Biochemist: The target is a bacterial Cu(I)-responsive transcriptional regulator, with this sequence: MNIGQASRASGISAKMIRYYEAIGLIPKATRSYSGYRHYDERDIHVLLFINRARAAGFSIAHIKKLLLLWQDRRRPAREVKQLATSHLKELREKISELQSIAETLSQLIAHCRGDDRPDCPILDTLSDKDATQEFAETSKPNRLHSSVRQSSSKQCVKTK

The starting binder is: SLWDIYDDPEFMRRFQEAMDEFDREIEERRRRNGGSDDDDDDEIDDLFQEFFQRFMRAYMQAQ

Co-folded model of the target and the binder:
Amino acid sequence: MNIGQASRASGISAKMIRYYEAIGLIPKATRSYSGYRHYDERDIHVLLFINRARAAGFSIAHIKKLLLLWQDRRRPAREVKQLATSHLKELREKISELQSIAETLSQLIAHCRGDDRPDCPILDTLSDKDATQEFAETSKPNRLHSSVRQSSSKQCVKTK
Amino acid sequence: SLWDIYDDPEFMRRFQEAMDEFDREIEERRRRNGGSDDDDDDEIDDLFQEFFQRFMRAYMQAQ
């Protein structure tokens, strides 16, 4: 198969196939006698695996590890289970965070009259130094605050 | 790890913007060259590798 056929068979765009090769997630494609990319059935199977894992929300780092485990004849099933269990936990934590954000916004919307008046609780809360903390605290389950200030920045790098 | 960079949402956002520019460049080349659009073109592979290496250098410098 050429890259266009591989793209259709795998559901991955040709540009993303090139990207996966460039980052080393998949090996560089073999070339036909004419110099065109050639993908065999095994290559398509790997691409389908990657596409399905991305759809399940696995990170690129996790997919690399899953591919290694899948190709290892001696792989212990517990390593795959541990990786999937950790990913499920991460997904559930993200769901909880998104639900908390949605609840905070829902409360702000409920307090806004939505008329032509200039006063608006949504804007007041976003512009005020203390109000975002108030809504965020009441909508979050009992996670302890480290002393995170209003000056939280893009360098908040506490990942799990 | 280098793999964590590929999962950063800011990386993917900037990569998608750069990819859109790359697509426009490829389309312009096709118009100049009489519309050859073979998906396995060695020229496209070379352009993509140069594009990707330039993007990675700029991204790593900016963080």

Structural biologist: All structures and outcomes here are computed, not measured in experiments.

Biochemist: What does the first round, M19F+D38E, do? Binder M19, in helix 2, rests against target K15, and binder D38, in helix 3, grazes target Y36.

Structural biologist: Predicted affinity is essentially unchanged, so the starting design remains the running best. F19 still meets K15, and E38 finds no steady partner. Binder M12 gains contact with target Y19, but binder D23 loses its salt bridge to K15, so gains and losses may cancel.

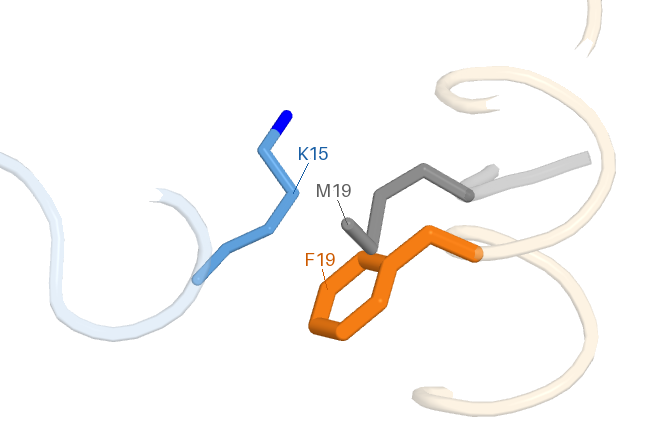
Binder M19F beside target K15, with the old side chain gray, the new one orange and target residues blue. Dashes in these pictures mark polar contacts in a single prediction; a bond that most other predictions lack is treated as absent in the text.

Biochemist: And W3F+F48K? In binder helix 1, W3 lies against target I23, G24, L25, I60, A61 and K64. In helix 3, F48 contacts target R18 and Y19.

Structural biologist: The predicted effect is strongly negative, with no reliable placement of the binder. A smaller ring may underfill that largely nonpolar patch, and lysine brings positive charge near R18.

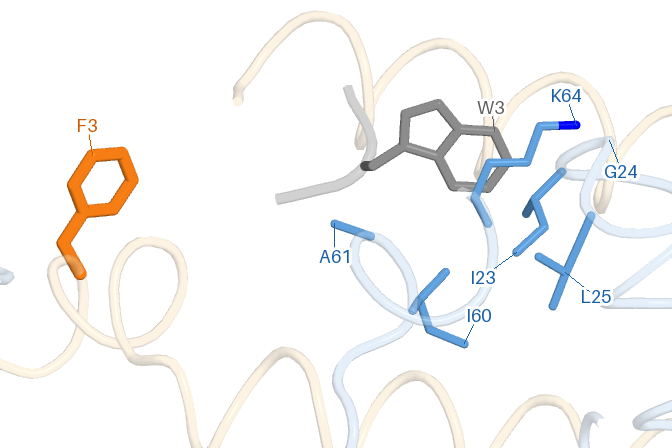
W3F overlaid on the earlier pose, with target I23, G24, L25, I60, A61 and K64.

Biochemist: What about W3F+Y6F? Binder Y6, also in helix 1, shares target I23 and I60 with W3.

Structural biologist: Predicted affinity decreases, and the binding mode is uncertain. Both positions stay aromatic, so the larger tryptophan ring, the tyrosine hydroxyl or both may matter.

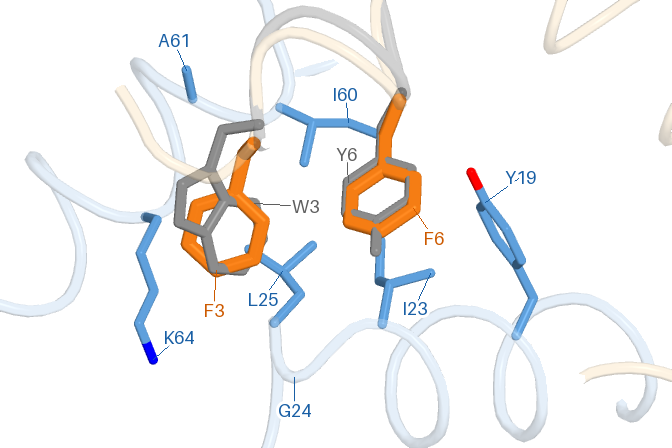
W3F+Y6F with target residues including I23, L25 and I60.

Biochemist: Y6Q+F48Q changes the binder rings facing target I23 and I60, and R18 and Y19, respectively. What happens?

Structural biologist: It is expected to be a much weaker binder, and no convincing pose emerges. Flexible, polar glutamines probably cover these surfaces less well than rings.

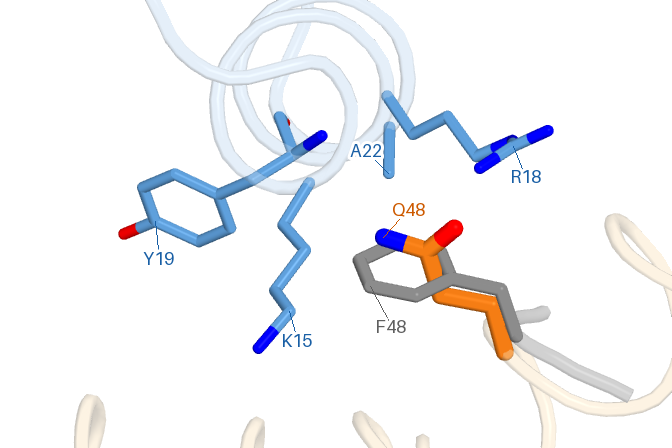
F48Q with target K15, R18, Y19 and A22.

Biochemist: Next is F15H+D38E. Binder F15, in helix 2, touches target Y19, while D38 skims target Y36.

Structural biologist: Predicted affinity increases greatly, making this the running best. H15 keeps Y19 and also reaches target M16, while E38 has no lasting contact. That hints at histidine fitting better, although the mutations are not separated and the contacts hardly explain so large a gain.

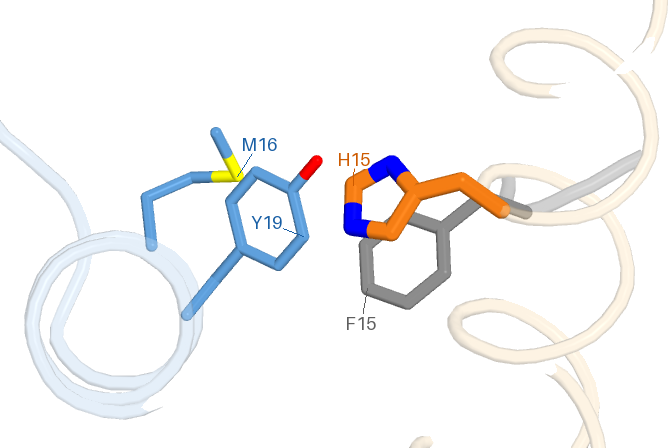
F15H with target M16 and Y19.

Biochemist: On that background, how does M19F+Q49Y fare? Binder M19 meets target K15, and Q49, in helix 3, brushes target A22.

Structural biologist: It is predicted to bind far worse, without a dependable pose. M19F was tolerated in round one, so Q49Y, the pairing or the new background could be responsible.

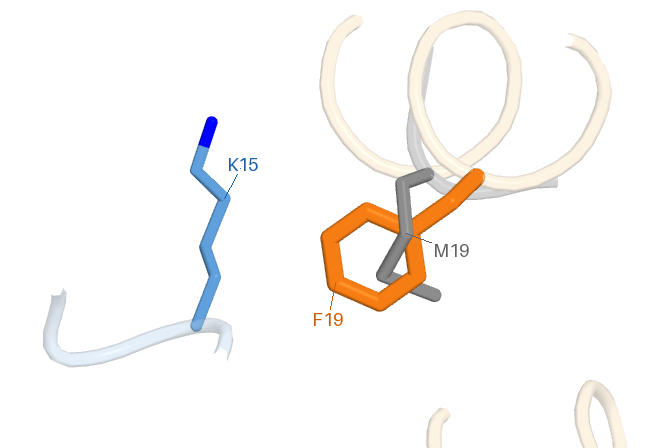
M19F beside target K15.

Biochemist: What of D39E+D45T, both in binder helix 3? D39 grazes target Y36, and D45 forms salt bridges with target R18, R31 and R37.

Structural biologist: The pair is predicted to strengthen binding and becomes the running best. T45 hydrogen-bonds to R18 and nestles against R18 and R37, while E39 has no steady partner. Binder D41 gains contact with target I3, and binder D42 with Y36 and R37, though some contacts go, including H15 with target M16. A small, neutral side chain may let the neighbouring acids settle against the target.

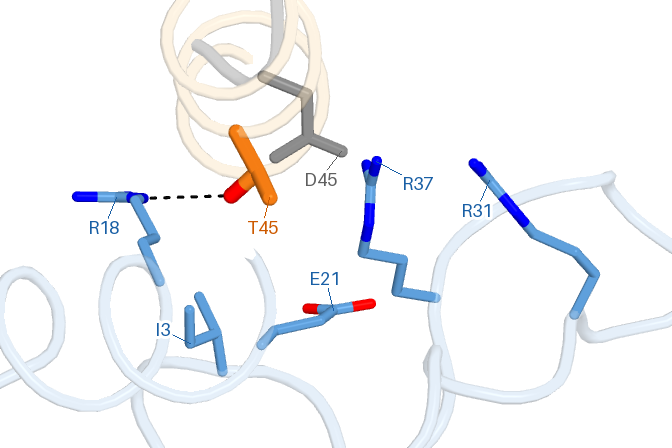
D45T with target I3, R18, E21, R31 and R37.

Biochemist: Then Y6R+F52W? Binder Y6 covers target I23 and I60, and F52, in helix 3, covers target Y19, A22 and I23.

Structural biologist: Predicted affinity falls sharply, and the binder cannot be placed with confidence. Arginine probably suits the isoleucines poorly, and tryptophan may be too bulky at 52.

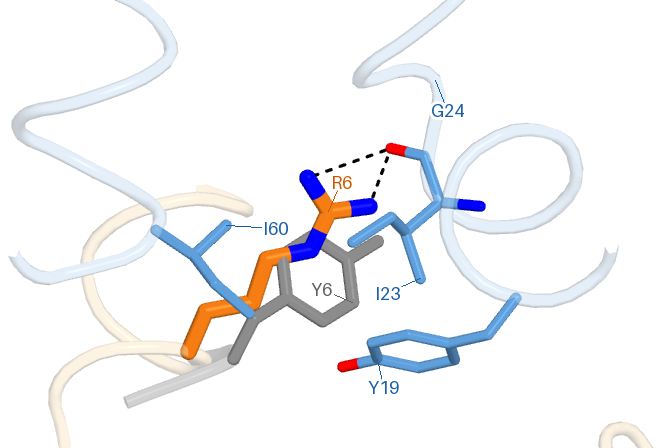
Y6R with target Y19, I23, G24 and I60.

Biochemist: How about D4M+Q49V? Binder D4, in helix 1, just reaches target A61, and Q49 now rests on target A22.

Structural biologist: The predicted effect is large and negative. M4 still only grazes A61. V49 leaves A22 and merely skims target E21 and R37, and binder I44 loses target R18. Valine may be too short here, and its branching is less favorable in a helix.

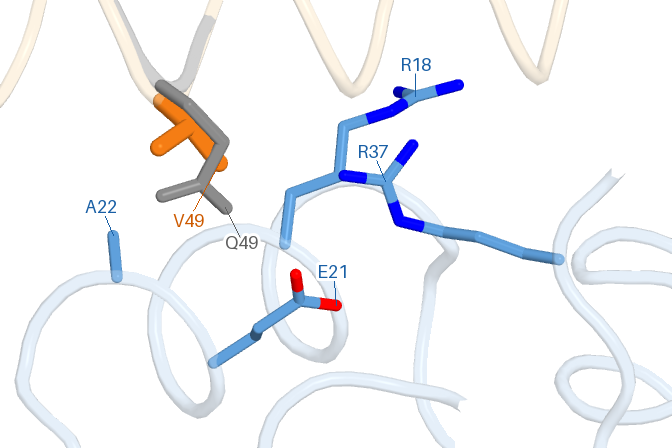
Q49V with target R18, E21, A22 and R37.

Biochemist: And D41P+F48T, in helix 3? Binder D41 touches target I3 and forms a salt bridge with R18. F48 lies across target R18, Y19 and A22.

Structural biologist: This is expected to be a far weaker binder, with no trustworthy pose. Proline removes the charge and could distort the helix, while threonine offers much less surface than phenylalanine.

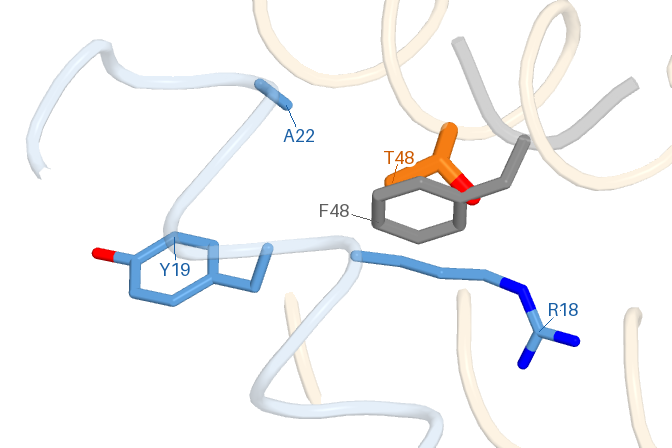
F48T with target R18, Y19 and A22.

Biochemist: What does D42I+F52I do? Binder D42 forms salt bridges with target R31 and R37, hydrogen-bonds with R37 and contacts Y36. F52 sits on target Y19, A22 and I23.

Structural biologist: It is predicted to weaken binding greatly, leaving the pose unresolved. Isoleucine cannot pair with arginines, and at 52 it may not match the ring's shape.

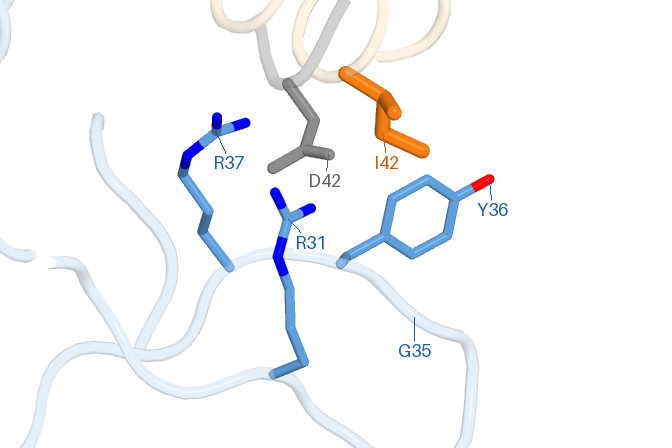
D42I overlaid on the earlier pose, with target R31, G35, Y36 and R37.

Biochemist: Consider T45E+D46Q. Binder T45 hydrogen-bonds to target R18 and touches R37, and neighbouring D46 forms salt bridges with target R31 and R37.

Structural biologist: Predicted affinity drops steeply, and no clear binding mode remains. The net charge is unchanged, so its placement or the added length probably matters. That fits the earlier gain when threonine replaced an acid at 45.

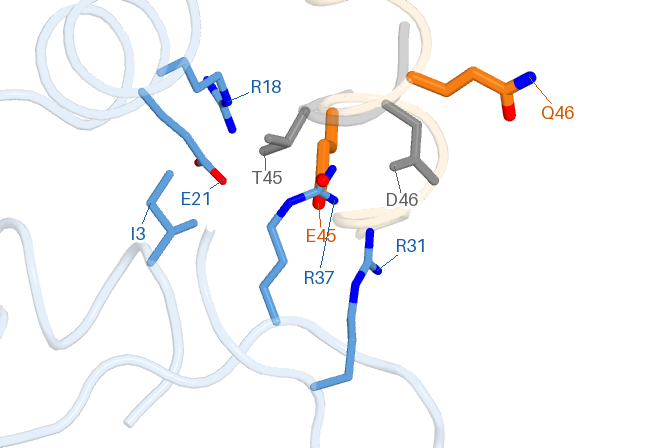
T45E+D46Q overlaid on the earlier pose, with target I3, R18, E21, R31 and R37.

Biochemist: What about F11S+I44K? Binder F11, in helix 2, now only brushes target Y19, and I44, in helix 3, leans on target R18.

Structural biologist: The variant is predicted to bind much worse and has no reliable pose. Lysine may repel R18, and serine could remove packing that supports the binder's own fold.

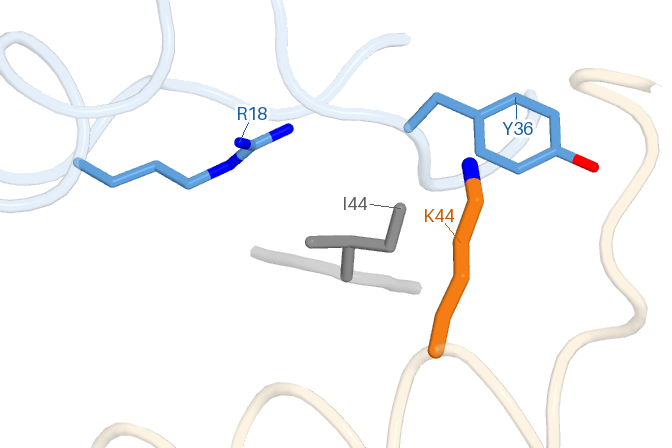
I44K overlaid on the earlier pose, with target R18 and Y36.

Biochemist: And F11L+F48L, changing the binder rings that graze target Y19 and cover R18, Y19 and A22?

Structural biologist: The predicted effect is strongly negative, again with an uncertain pose. Leucine keeps both positions hydrophobic, which suggests that ring size or flatness matters at one or both.

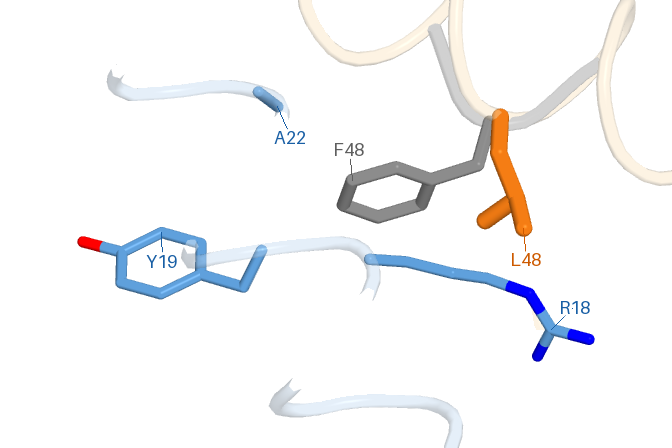
F48L overlaid on the earlier pose, with target R18, Y19 and A22.

Biochemist: How does Y6L+D7S fare in helix 1? Binder Y6 contacts target I23 and I60. D7 touches target S59 and I60 and hydrogen-bonds to the backbone of I60 and A61.

Structural biologist: Predicted affinity decreases greatly, and the pose shifts. L6 keeps only I23, and S7 only the hydrogen bond to A61. Both let go of I60, which probably loosens this end of the interface.

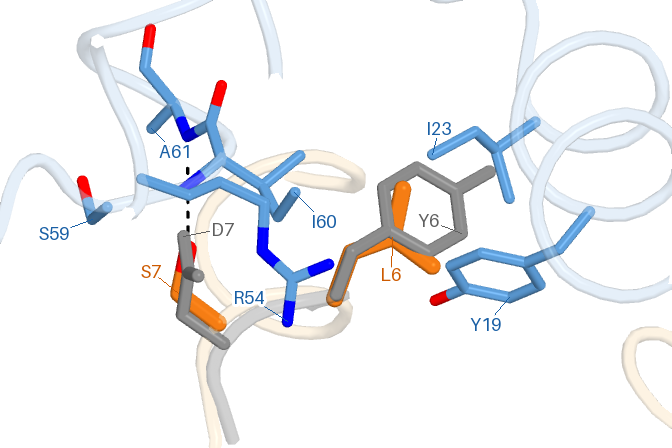
Y6L+D7S with target residues including I23, S59, I60 and A61.

Biochemist: What of D7V+F11R? Binder D7 holds the target backbone at I60 and A61, and F11 lightly touches target Y19.

Structural biologist: It is expected to be a much weaker binder, with no convincing placement. Valine's side chain cannot accept hydrogen bonds, and arginine adds positive charge near an already basic surface. Either could contribute.

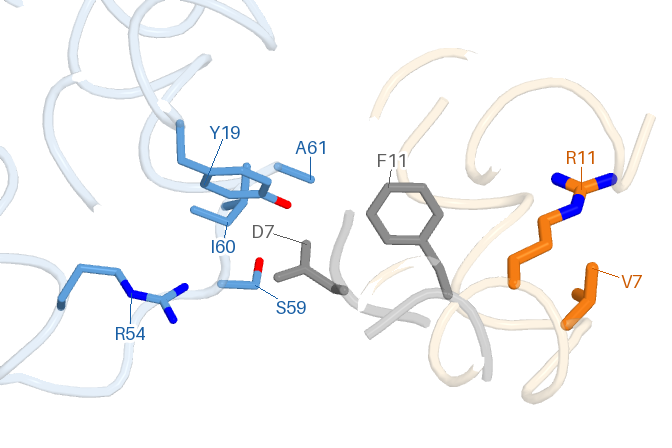
D7V+F11R overlaid on the earlier pose, with target Y19, R54, S59, I60 and A61.

Biochemist: And H15L+Q49Y? Binder H15 rests on target Y19, and Q49 on target A22.

Structural biologist: The pair is predicted to bind better and becomes the running best. L15 keeps Y19. Y49 keeps A22, extends to target E21 and K28, and hydrogen-bonds to E21. That added reach plausibly helps, but Q49Y also appeared in round six's large predicted loss, so its effect may depend on the accompanying changes.

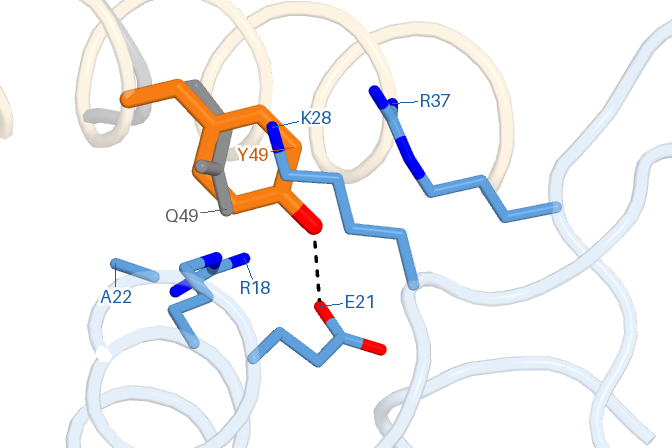
Q49Y with target R18, E21, A22, K28 and R37.

Biochemist: Which design is best overall?

Structural biologist: That one, which carries F15L+D38E+D39E+D45T+Q49Y relative to the start. It is predicted to bind far better, with a confidently modelled interface in which binder E38 and E39 both now touch target Y36. Its sequence is: SLWDIYDDPEFMRRLQEAMDEFDREIEERRRRNGGSDEEDDDEITDLFYEFFQRFMRAYMQAQ

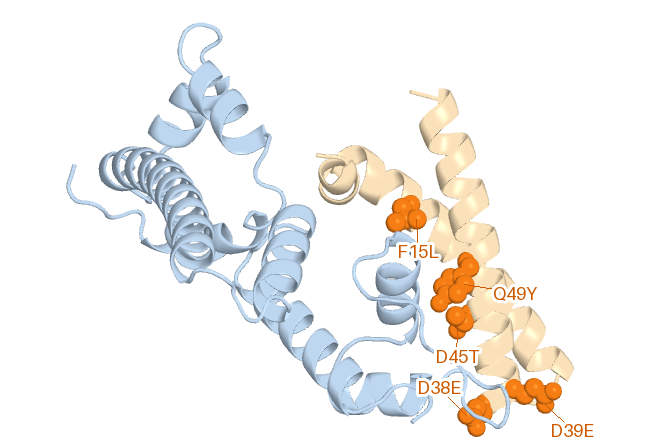
The final complex, with the target pale blue, the binder pale orange and side chains that differ from the start as orange spheres.

Biochemist: So what does this target want from a binder?

Structural biologist: The predictions favor aromatic cover for its nonpolar surface: binder W3 and Y6 around target I23 and I60, and binder F48 and F52 across target Y19 and A22. They also favor precisely placed acids, with binder D7 at the backbone of target I60 and A61, D23 at target K15, D41 at target R18, and D42 and D46 at target R31 and R37. Alongside these, the best design has small, neutral threonine at 45, hydrophobic residues at 15 and 44, and tyrosine at 49 reaching target E21.

The predictions argue against shrinking the aromatic anchors, enlarging F52, replacing F11, removing the acids at 7, 41, 42 or 46, or putting lysine near target R18. Because every round changes two residues, each individual preference remains an inference.